# Fitting a nanobody to a Megamonas acyltransferase

How can a binder grip a surface that mixes charged side chains with glycine-rich loops and short strands? This site on a Megamonas acyltransferase calls for balancing charge, shape and hydrogen bonding. Every structure and outcome here is predicted, with no binding measurements involved.

Target: MYFIKIFIRDFIKELLTNKIINKIPCYFIRKLFYKNVLKINIKKSASIHTGCYIYPSLSRGGDIGENSIINRYCTLDYRGGLNIGKNVNISPEVAIYTAGHMINSPTFESYGKSVTIDDYVWIGSRAMVMPGCKIGKGAVILPGAVVTSDVEEFTVVGGIPAKKIGNRIKNLNYNLNWNPMFV

Starting nanobody: QVQLQESGGGLVQAGGSLRLSCAASGRWSYYLDYGWFRQAPGKEREFVAAIGASGGRTKYVDSVKGRFTISRDNSKNTVYLEMNSLKPEDTAVYYCGAERGSFYVSPDPSEYEYWGQGTQVTVSS

Here is the predicted structure of the unmutated complex.
Amino acid sequence: MYFIKIFIRDFIKELLTNKIINKIPCYFIRKLFYKNVLKINIKKSASIHTGCYIYPSLSRGGDIGENSIINRYCTLDYRGGLNIGKNVNISPEVAIYTAGHMINSPTFESYGKSVTIDDYVWIGSRAMVMPGCKIGKGAVILPGAVVTSDVEEFTVVGGIPAKKIGNRIKNLNYNLNWNPMFV
Amino acid sequence: QVQLQESGGGLVQAGGSLRLSCAASGRWSYYLDYGWFRQAPGKEREFVAAIGASGGRTKYVDSVKGRFTISRDNSKNTVYLEMNSLKPEDTAVYYCGAERGSFYVSPDPSEYEYWGQGTQVTVSS
């Protein structure tokens, strides 16, 4: 009973989210589902655009801070937990994973470890973030980068694996505040 | 960023009870997994109990099963360890630790990123 009930509930959530809900043009409808069914704590003026694939959390969701924008066709993995600060810009087709397998496990053991993306982070198109990474305030992840370790605040990283290539100014105080009805 | 403050330790007779508290604060502490660990003089820090972010996943070291209960009050962002039937060998400094998300709560102290200062528990015979 318990195993079957959890399996059906979680399978149905993922199916509904990724086959139906994420394709609905009206963000107000998608937002209600993300907040109430997936338990993602979406703060004021934050948005998740159409086409995002969401792996539902096995426990609790996570925050998406004020004014943050997650563009079309991203992968958002809540299985290990995902927290996103305020004024974060995540460009199209970014993948953020919070679950994986132990490299040295003789039984291919699964693990989850949350990703945190602090305020004012900018993640370029088609970048990847691996489980457990902390992306510091104001960091920039260049397009196509694969982040495999923590990123220091106010730095620019790029490449595969991502390495520091520069610094960003620290005086960041913009508000993205973009909340269109149809995205 | 995450801060943990233990309280509720003290001196108690064998067979007695204590309730430890770990008040958590800081950004996204609500979503963390929490564990209690203890360290007796001259010994390594050892796992006692852990509880997941939702409160439904718990783990205990064998020596405390049936005597200790870990619980979580999300409205107060506080984790509790209720210790009953205390024994002299339970004497230690008890530490609260927190870790970012896992499918299973971890007994391994190296997985824990945040630690409190500890609270002394002394069980006299």
């Amino acid at each position: 009973m318990y195993f079957i009930k959890i399996f059906i509930r979680d399978f149905i959530k993922e199916l509904l989210t990724n086959k139906i809900i994420n394709k609905i043009p009206c963000y107000f409808i998608r937002k209600l589902f993300y907040k109430n069914v997936l338990k993602i704590n979406i703060k004021k003026s934050a948005s998740i655009h159409t086409g995002c694939y969401i792996y539902p959390s096995l426990s609790r969701g996570g925050d998406i801070g004020e004014n943050s924008i997650i563009n079309r066709y991203c992968t958002l993995d809540y299985r290990g937990g995902l927290n996103i600060g305020k004024n974060v810009n995540i460009s199209p087709e970014v993948a953020i994973y919070t679950a994986g397998h132990m490299i040295n496990s003789p039984t291919f053991e699964s693990y989850g470890k949350s990703v945190t993306i602090d305020d004012y982070v900018w993640i370029g198109s088609r970048a990847m973030v691996m489980p457990g990474c902390k992306i510091g305030k104001g960091a920039v992840i260049l397009p196509g980068a694969v982040v495999t370790s923590d990123v220091e605040e106010f730095t620019v990283v790029g490449g595969i694996p991502a390495k520091k290539i520069g610094n960003r100014i620290k005086n960041l105080n913009y508000n993205l505040n973009w909340n269109p009805m149809f995205v | 960023q995450v801060q943990l403050q233990e309280s509720g330790g003290g001196l108690v007779q064998a067979g007695g009870s204590l309730r430890l508290s770990c008040a958590a604060s800081g950004r996204w502490s609500y979503y963390l997994d929490y564990g209690w660990f203890r360290q007796a003089p001259g010994k390594e820090r050892e796992f006692v109990a852990a509880i997941g972010a939702s409160g439904g996943r718990t783990k205990y070291v064998d020596s405390v099963k049936g005597r200790f209960t870990i619980s979580r009050d999300n409205s107060k962002n506080t984790v509790y360890l209720e210790m009953n039937s205390l024994k002299p060998e339970d004497t230690a400094v008890y530490y609260c630790g927190a870790e970012r998300g896992s499918f299973y709560v971890s007994p391994d102290p190296s997985e824990y990123e945040y630690w409190g200062q500890g609270t002394q528990v002394t069980v006299s015979s």

Numbering runs sequentially along each chain. Mutations are always in the nanobody, and each design is compared with the template, the best so far.

## CDR3 and its neighbours

What follows from isoleucine in place of Ser54, proline in place of Arg100 and methionine in place of Phe103? The serine grazes the target, the arginine hydrogen-bonds to its backbone, and the phenylalanine rests against its Arg79 and Tyr111. The design ranks far lower. With no reliable pose, blame cannot be assigned.

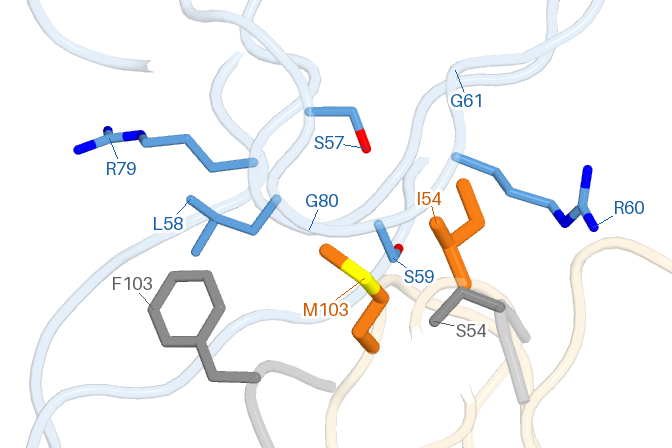
Met103 and Ile54 overlaid on the template's pose near target Arg60 and Arg79, with old side chains gray, new ones orange and target residues blue. In every panel, a dashed line is a polar contact in that particular model; the description keeps to bonds found in a majority of the models.

Suppose methionine in place of Phe103 comes with isoleucine in place of Arg100 and glycine in place of both Ser102, which skims target Gly112, and Arg27, which pairs with target Asp118 and Asp119? Binding is much less likely, by the model. No dependable pose emerges, perhaps because charge pairing and aromatic packing go together.

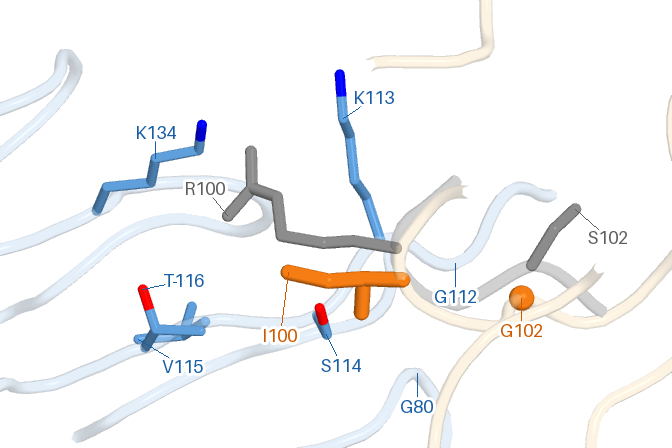
Ile100 and Gly102 overlaid on the template's pose near target Gly112, Ser114 and Lys134.

Can tyrosine serve in place of Trp28, which hydrogen-bonds to target Asp63 and covers its Asn83, Ile84, Gly85 and Thr116? This lone mutation is expected to reduce affinity sharply. The pose becomes uncertain, suggesting that the patch needs the broader indole ring.

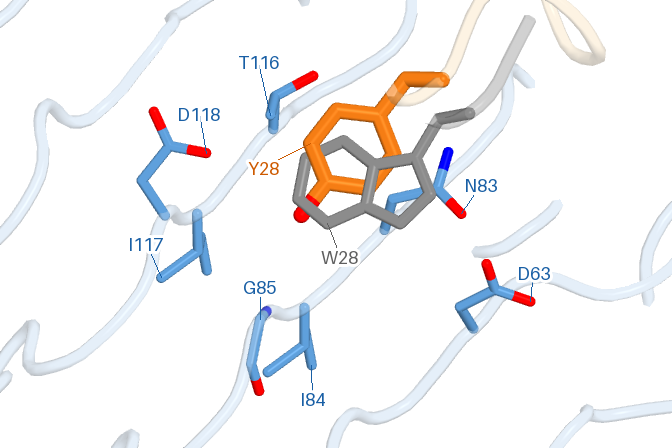
Tyrosine in place of Trp28, beside target Asp63, Asn83 and Thr116.

What about alanine in place of Gly101, which brushes target Gly80 and Ser114? The design ranks higher and becomes the template. Ala101 hydrogen-bonds to target Ser114, backbone to backbone, while binder Ser102 and Phe103 bond to the backbone of target Gly112. Binder Arg100 gives up its bond to target Ser114 but pairs with target Asp150. The methyl group probably restricts a flexible loop to a suitable shape.

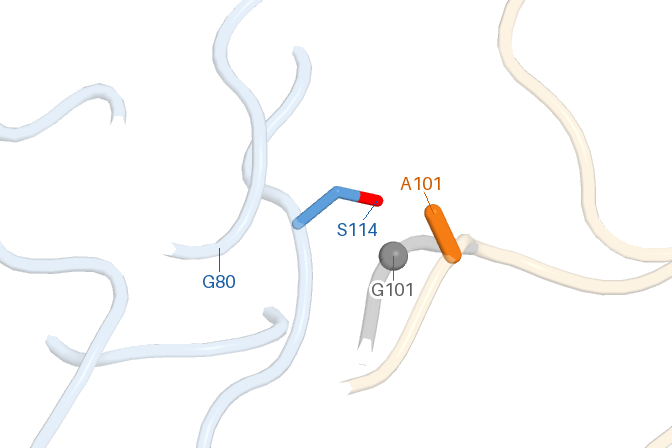
Alanine in place of Gly101, beside target Gly80 and Ser114.

## The rim and the aromatic contacts

None of the binder's Ser29, Gly52, Gly55 and Glu99 steadily touches the target, so what happens with alanine in place of Ser29 and Glu99, leucine in place of Gly52 and aspartate in place of Gly55? These mutations are expected to enhance affinity, and all carry forward. The new residues make no steady contact either, though binder Ser54 gains a backbone hydrogen bond to target Ser59. The contacts explain little; loop shape may matter.

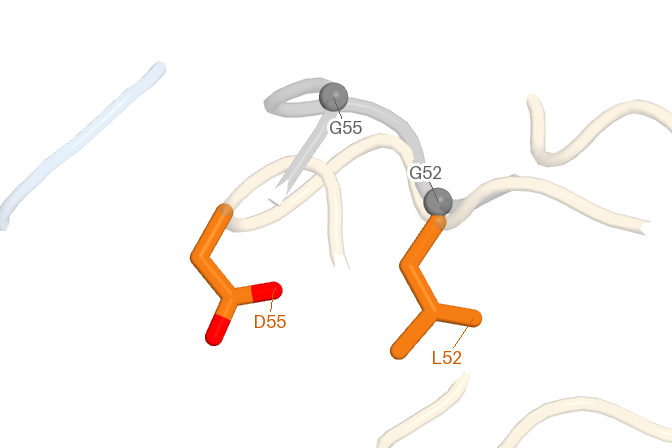
Asp55 and Leu52, with the earlier binder overlaid on the new pose and no target residue close enough to draw.

Binder Tyr31 hydrogen-bonds to target Asp63, and Arg27, Ser54 and Ser102 keep the polar contacts just described. How does a design fare with leucine in place of Arg27, arginine in place of Tyr31, proline in place of Ser54 and asparagine in place of Ser102? It ranks far lower. The model cannot place it reliably, plausibly because so many polar contacts are disturbed.

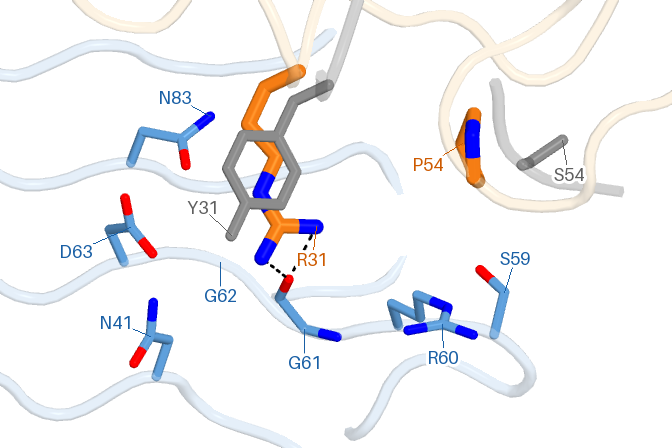
Arg31 and Pro54 near target Ser59, Arg60 and Asp63.

What of asparagine in place of the salt-bridging Arg27, leucine in place of the well-packed Phe103 and threonine in place of Tyr104, which grazes target Ser110? By the model, this design is far less likely to bind. Its pose is unresolved; losing the charge, the rings or both could be responsible.

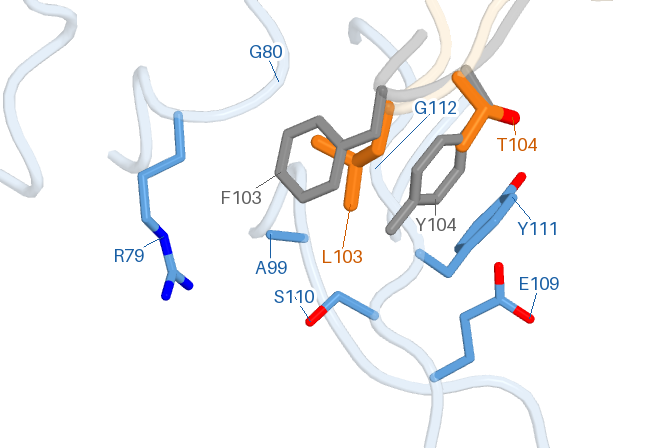
Leu103 and Thr104 overlaid on the template's pose near target Arg79, Ser110 and Tyr111.

Consider histidine in place of Trp28, threonine in place of Ser102 and alanine in place of Glu113: what happens when their contacts with target Asp63, Gly112 and Lys134, respectively, are all at stake? A large reduction in affinity is expected, with no trustworthy pose. The smaller ring is a suspect, given the tyrosine result, but is not tested alone.

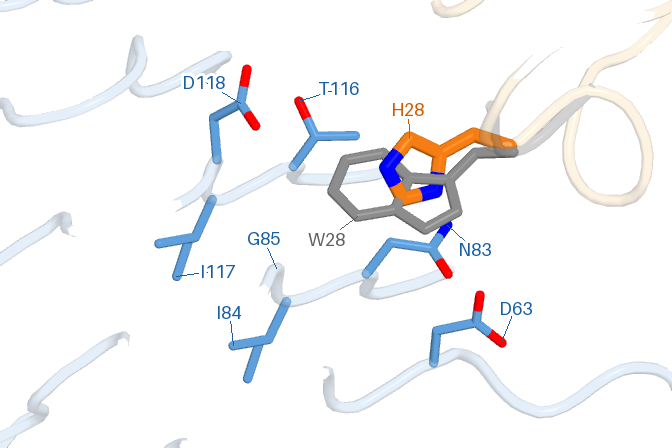
His28 overlaid on the template's pose near target Asp63, Asn83 and Thr116.

## Around the target's Arg60

Binder Tyr30 and Ala53 touch target Arg60, and Ser54 bonds to target Ser59. What comes of glutamine in place of Tyr30, tryptophan in place of Ala53 and glycine in place of Ser54? Binding becomes more likely, by the model, making this the template. Gln30 loses steady contact and Gly54 only skims the target, but Trp53 keeps the backbone bond to Arg60 and spreads over target Gly61 and Gly81. Binder Asp33 gains a salt bridge to Arg60. Glycines leave room for a flat ring, which may help, although no mutation earns sole credit.

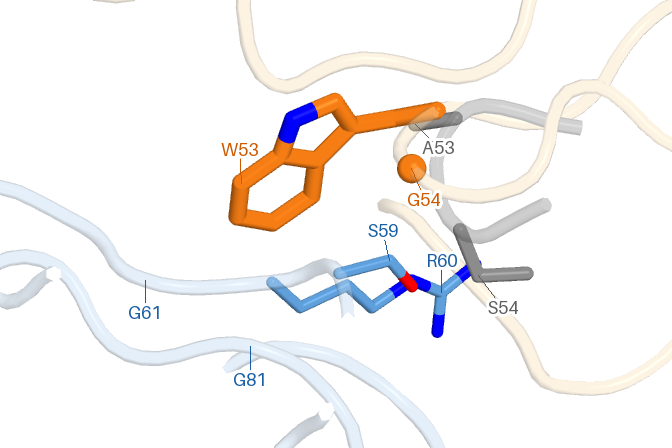
Trp53 and Gly54 beside target Ser59, Arg60, Gly61 and Gly81.

Does tyrosine work in place of Asp33 and Trp53, both contacting target Arg60, and in place of Glu111, which pairs with target Lys113? The design ranks much lower. Both salt bridges vanish, Tyr53 touches only Arg60, and binder Ala101 loses its bonds to target Ser114. Neutral rings presumably cannot replace acids facing these basic residues.

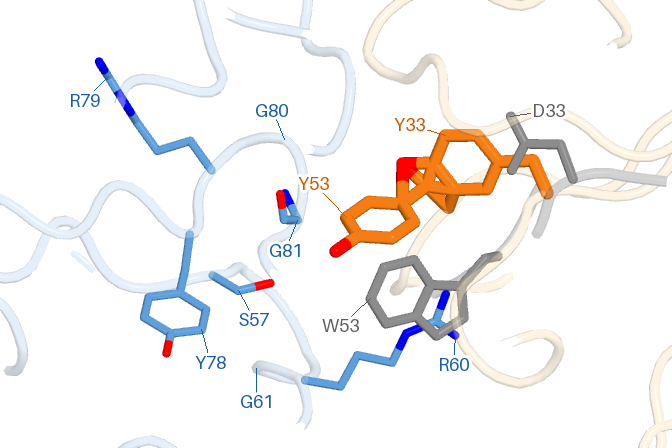
Tyr53 and Tyr33 near target Arg60, Gly61 and Gly81.

What if tyrosine in place of Trp28 and leucine in place of Trp53 alter both broad contacts, with aspartate in place of Leu52, which grazes target Arg60, and of Ala101, bonded to target Ser114? Affinity is expected to fall steeply. Both aspartates pair with Arg60, but the Ser114 bonds at 101 disappear, Tyr28 loses the hydrogen bond to target Asp63, and Leu53 covers less. Added salt bridges apparently cannot repay those losses.

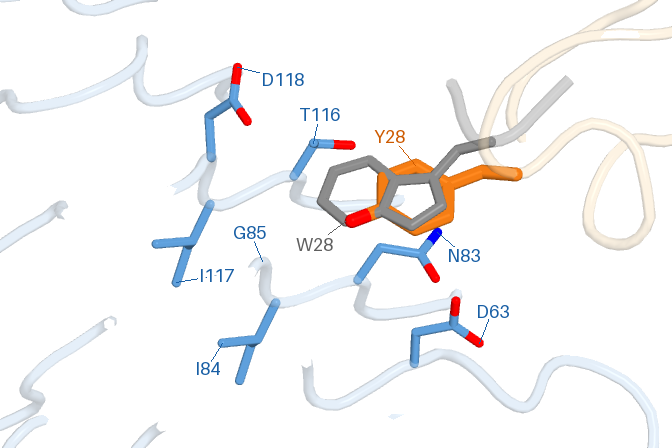
Tyr28 beside target Asp63, Asn83 and Thr116.

## CDR3 along the target's strand

Is there room for glutamine alone in place of Ala101, the partner of target Ser114? This design ranks far lower. The bond between backbones survives, but binder Asp33 and Trp53 lose their salt bridge and hydrogen bond to target Arg60. The longer side chain probably crowds that neighbourhood.

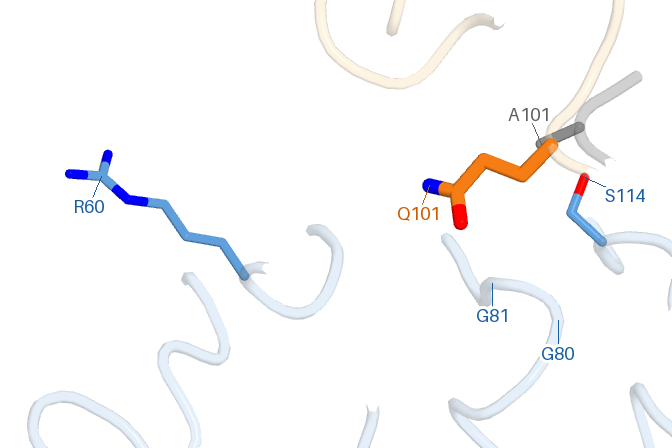
Gln101 near target Arg60, Gly80 and Ser114.

And the shorter threonine in place of Ala101, at the same Ser114 contact? The model makes binding much less likely. Thr101 keeps the bond between backbones and hydrogen-bonds to target Arg60, yet Asp33 and Trp53 lose the same links. Even modest bulk seems to disturb Arg60.

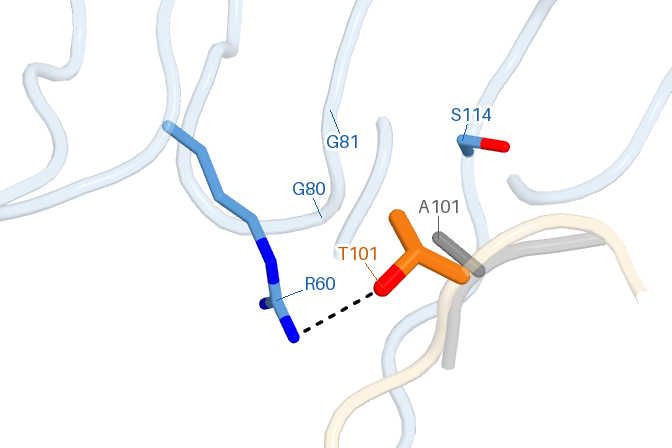
Thr101 near target Arg60, Gly81 and Ser114.

How about asparagine in place of Ala101, glutamate in place of Trp53, which covers the target's Arg60 loop, and serine in place of Asp55, which brushes target Ser59? The design ranks lower. Glu53 pairs with Arg60 and Ser55 stays peripheral, but Asn101 loses the bonds to target Ser114. Poor fit at 101 may contribute; the contacts leave unclear why this drop is milder.

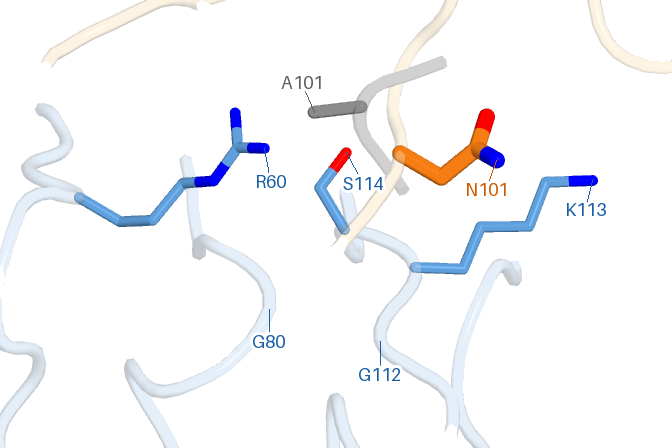
Asn101 near target Arg60, Gly112 and Ser114.

Binder Arg27 and Phe103 retain their salt bridges and packing, while Leu52 and Tyr104 make only glancing contact. What results from glycine in place of Arg27, glutamine in place of Leu52, arginine in place of Phe103 and phenylalanine in place of Tyr104? Affinity is expected to drop greatly, and no convincing pose appears. Repulsion between Arg103 and target Arg79 is one possible cause.

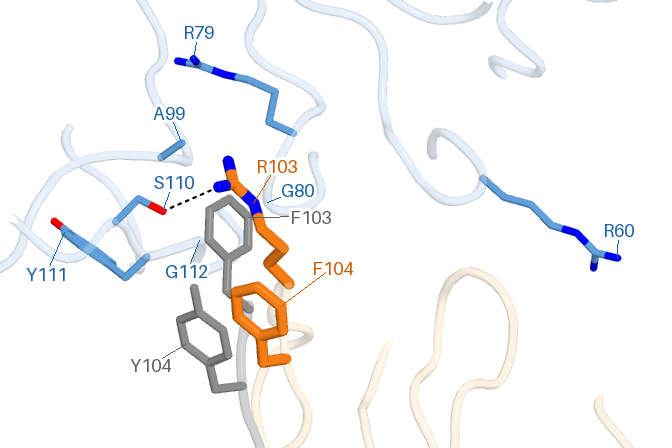
Arg103 and Phe104 near target Arg79, Ser110 and Tyr111.

What happens with tyrosine in place of Trp28 and methionine in place of Phe103, both closely packed against the target, plus isoleucine in place of Glu113, now without a steady partner? The design ranks far lower. Tyr28 retains only target Asn83 and Thr116, Met103 loses target Ala99 and Ser110, and Ile113 makes no steady contact. Reduced coverage is the likely cost.

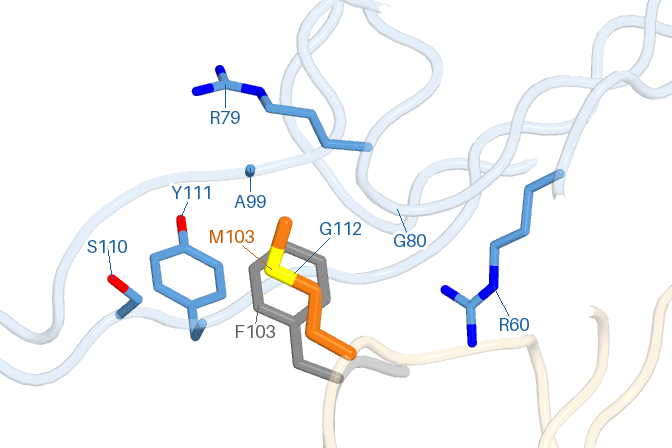
Met103 beside target Arg79, Tyr111 and Gly112.

## The whole interface

The best design is the template that introduced Trp53. It ranks far higher than the start and has a confidently predicted interface.

Final nanobody: QVQLQESGGGLVQAGGSLRLSCAASGRWAQYLDYGWFRQAPGKEREFVAAILWGDGRTKYVDSVKGRFTISRDNSKNTVYLEMNSLKPEDTAVYYCGAARASFYVSPDPSEYEYWGQGTQVTVSS

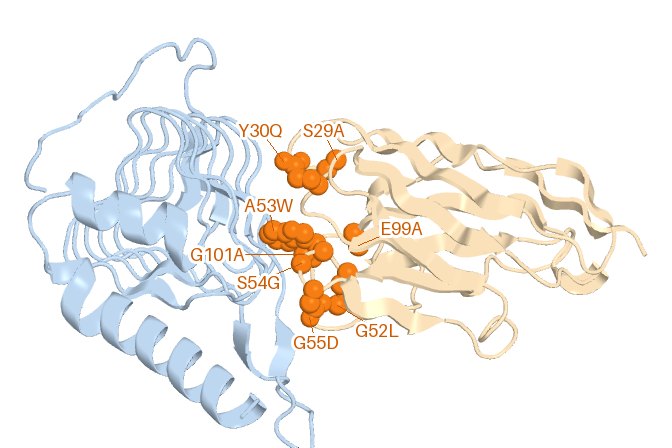
The final complex, with the target pale blue, the binder pale orange and side chains differing from the start as orange spheres.

The predictions favor tryptophan at binder position 28, over the target's Asp63 and Asn83, and alanine at 101, where the backbone meets target Ser114. Both preferences rest on single mutations. With less direct evidence, they favor Phe103 against target Tyr111, Trp53 over the Arg60 loop, and hydrogen bonds from Tyr31 to target Asp63 and Ser102 to target Gly112.

Complementary charges complete the modelled grip: binder Arg27 with target Asp118 and Asp119, Asp33 with target Arg60, Arg100 with target Asp150, and Glu111 with target Lys113. The predictions argue against shrinking the large rings, putting anything bulkier than alanine at 101, or trading packing and backbone hydrogen bonds for extra salt bridges.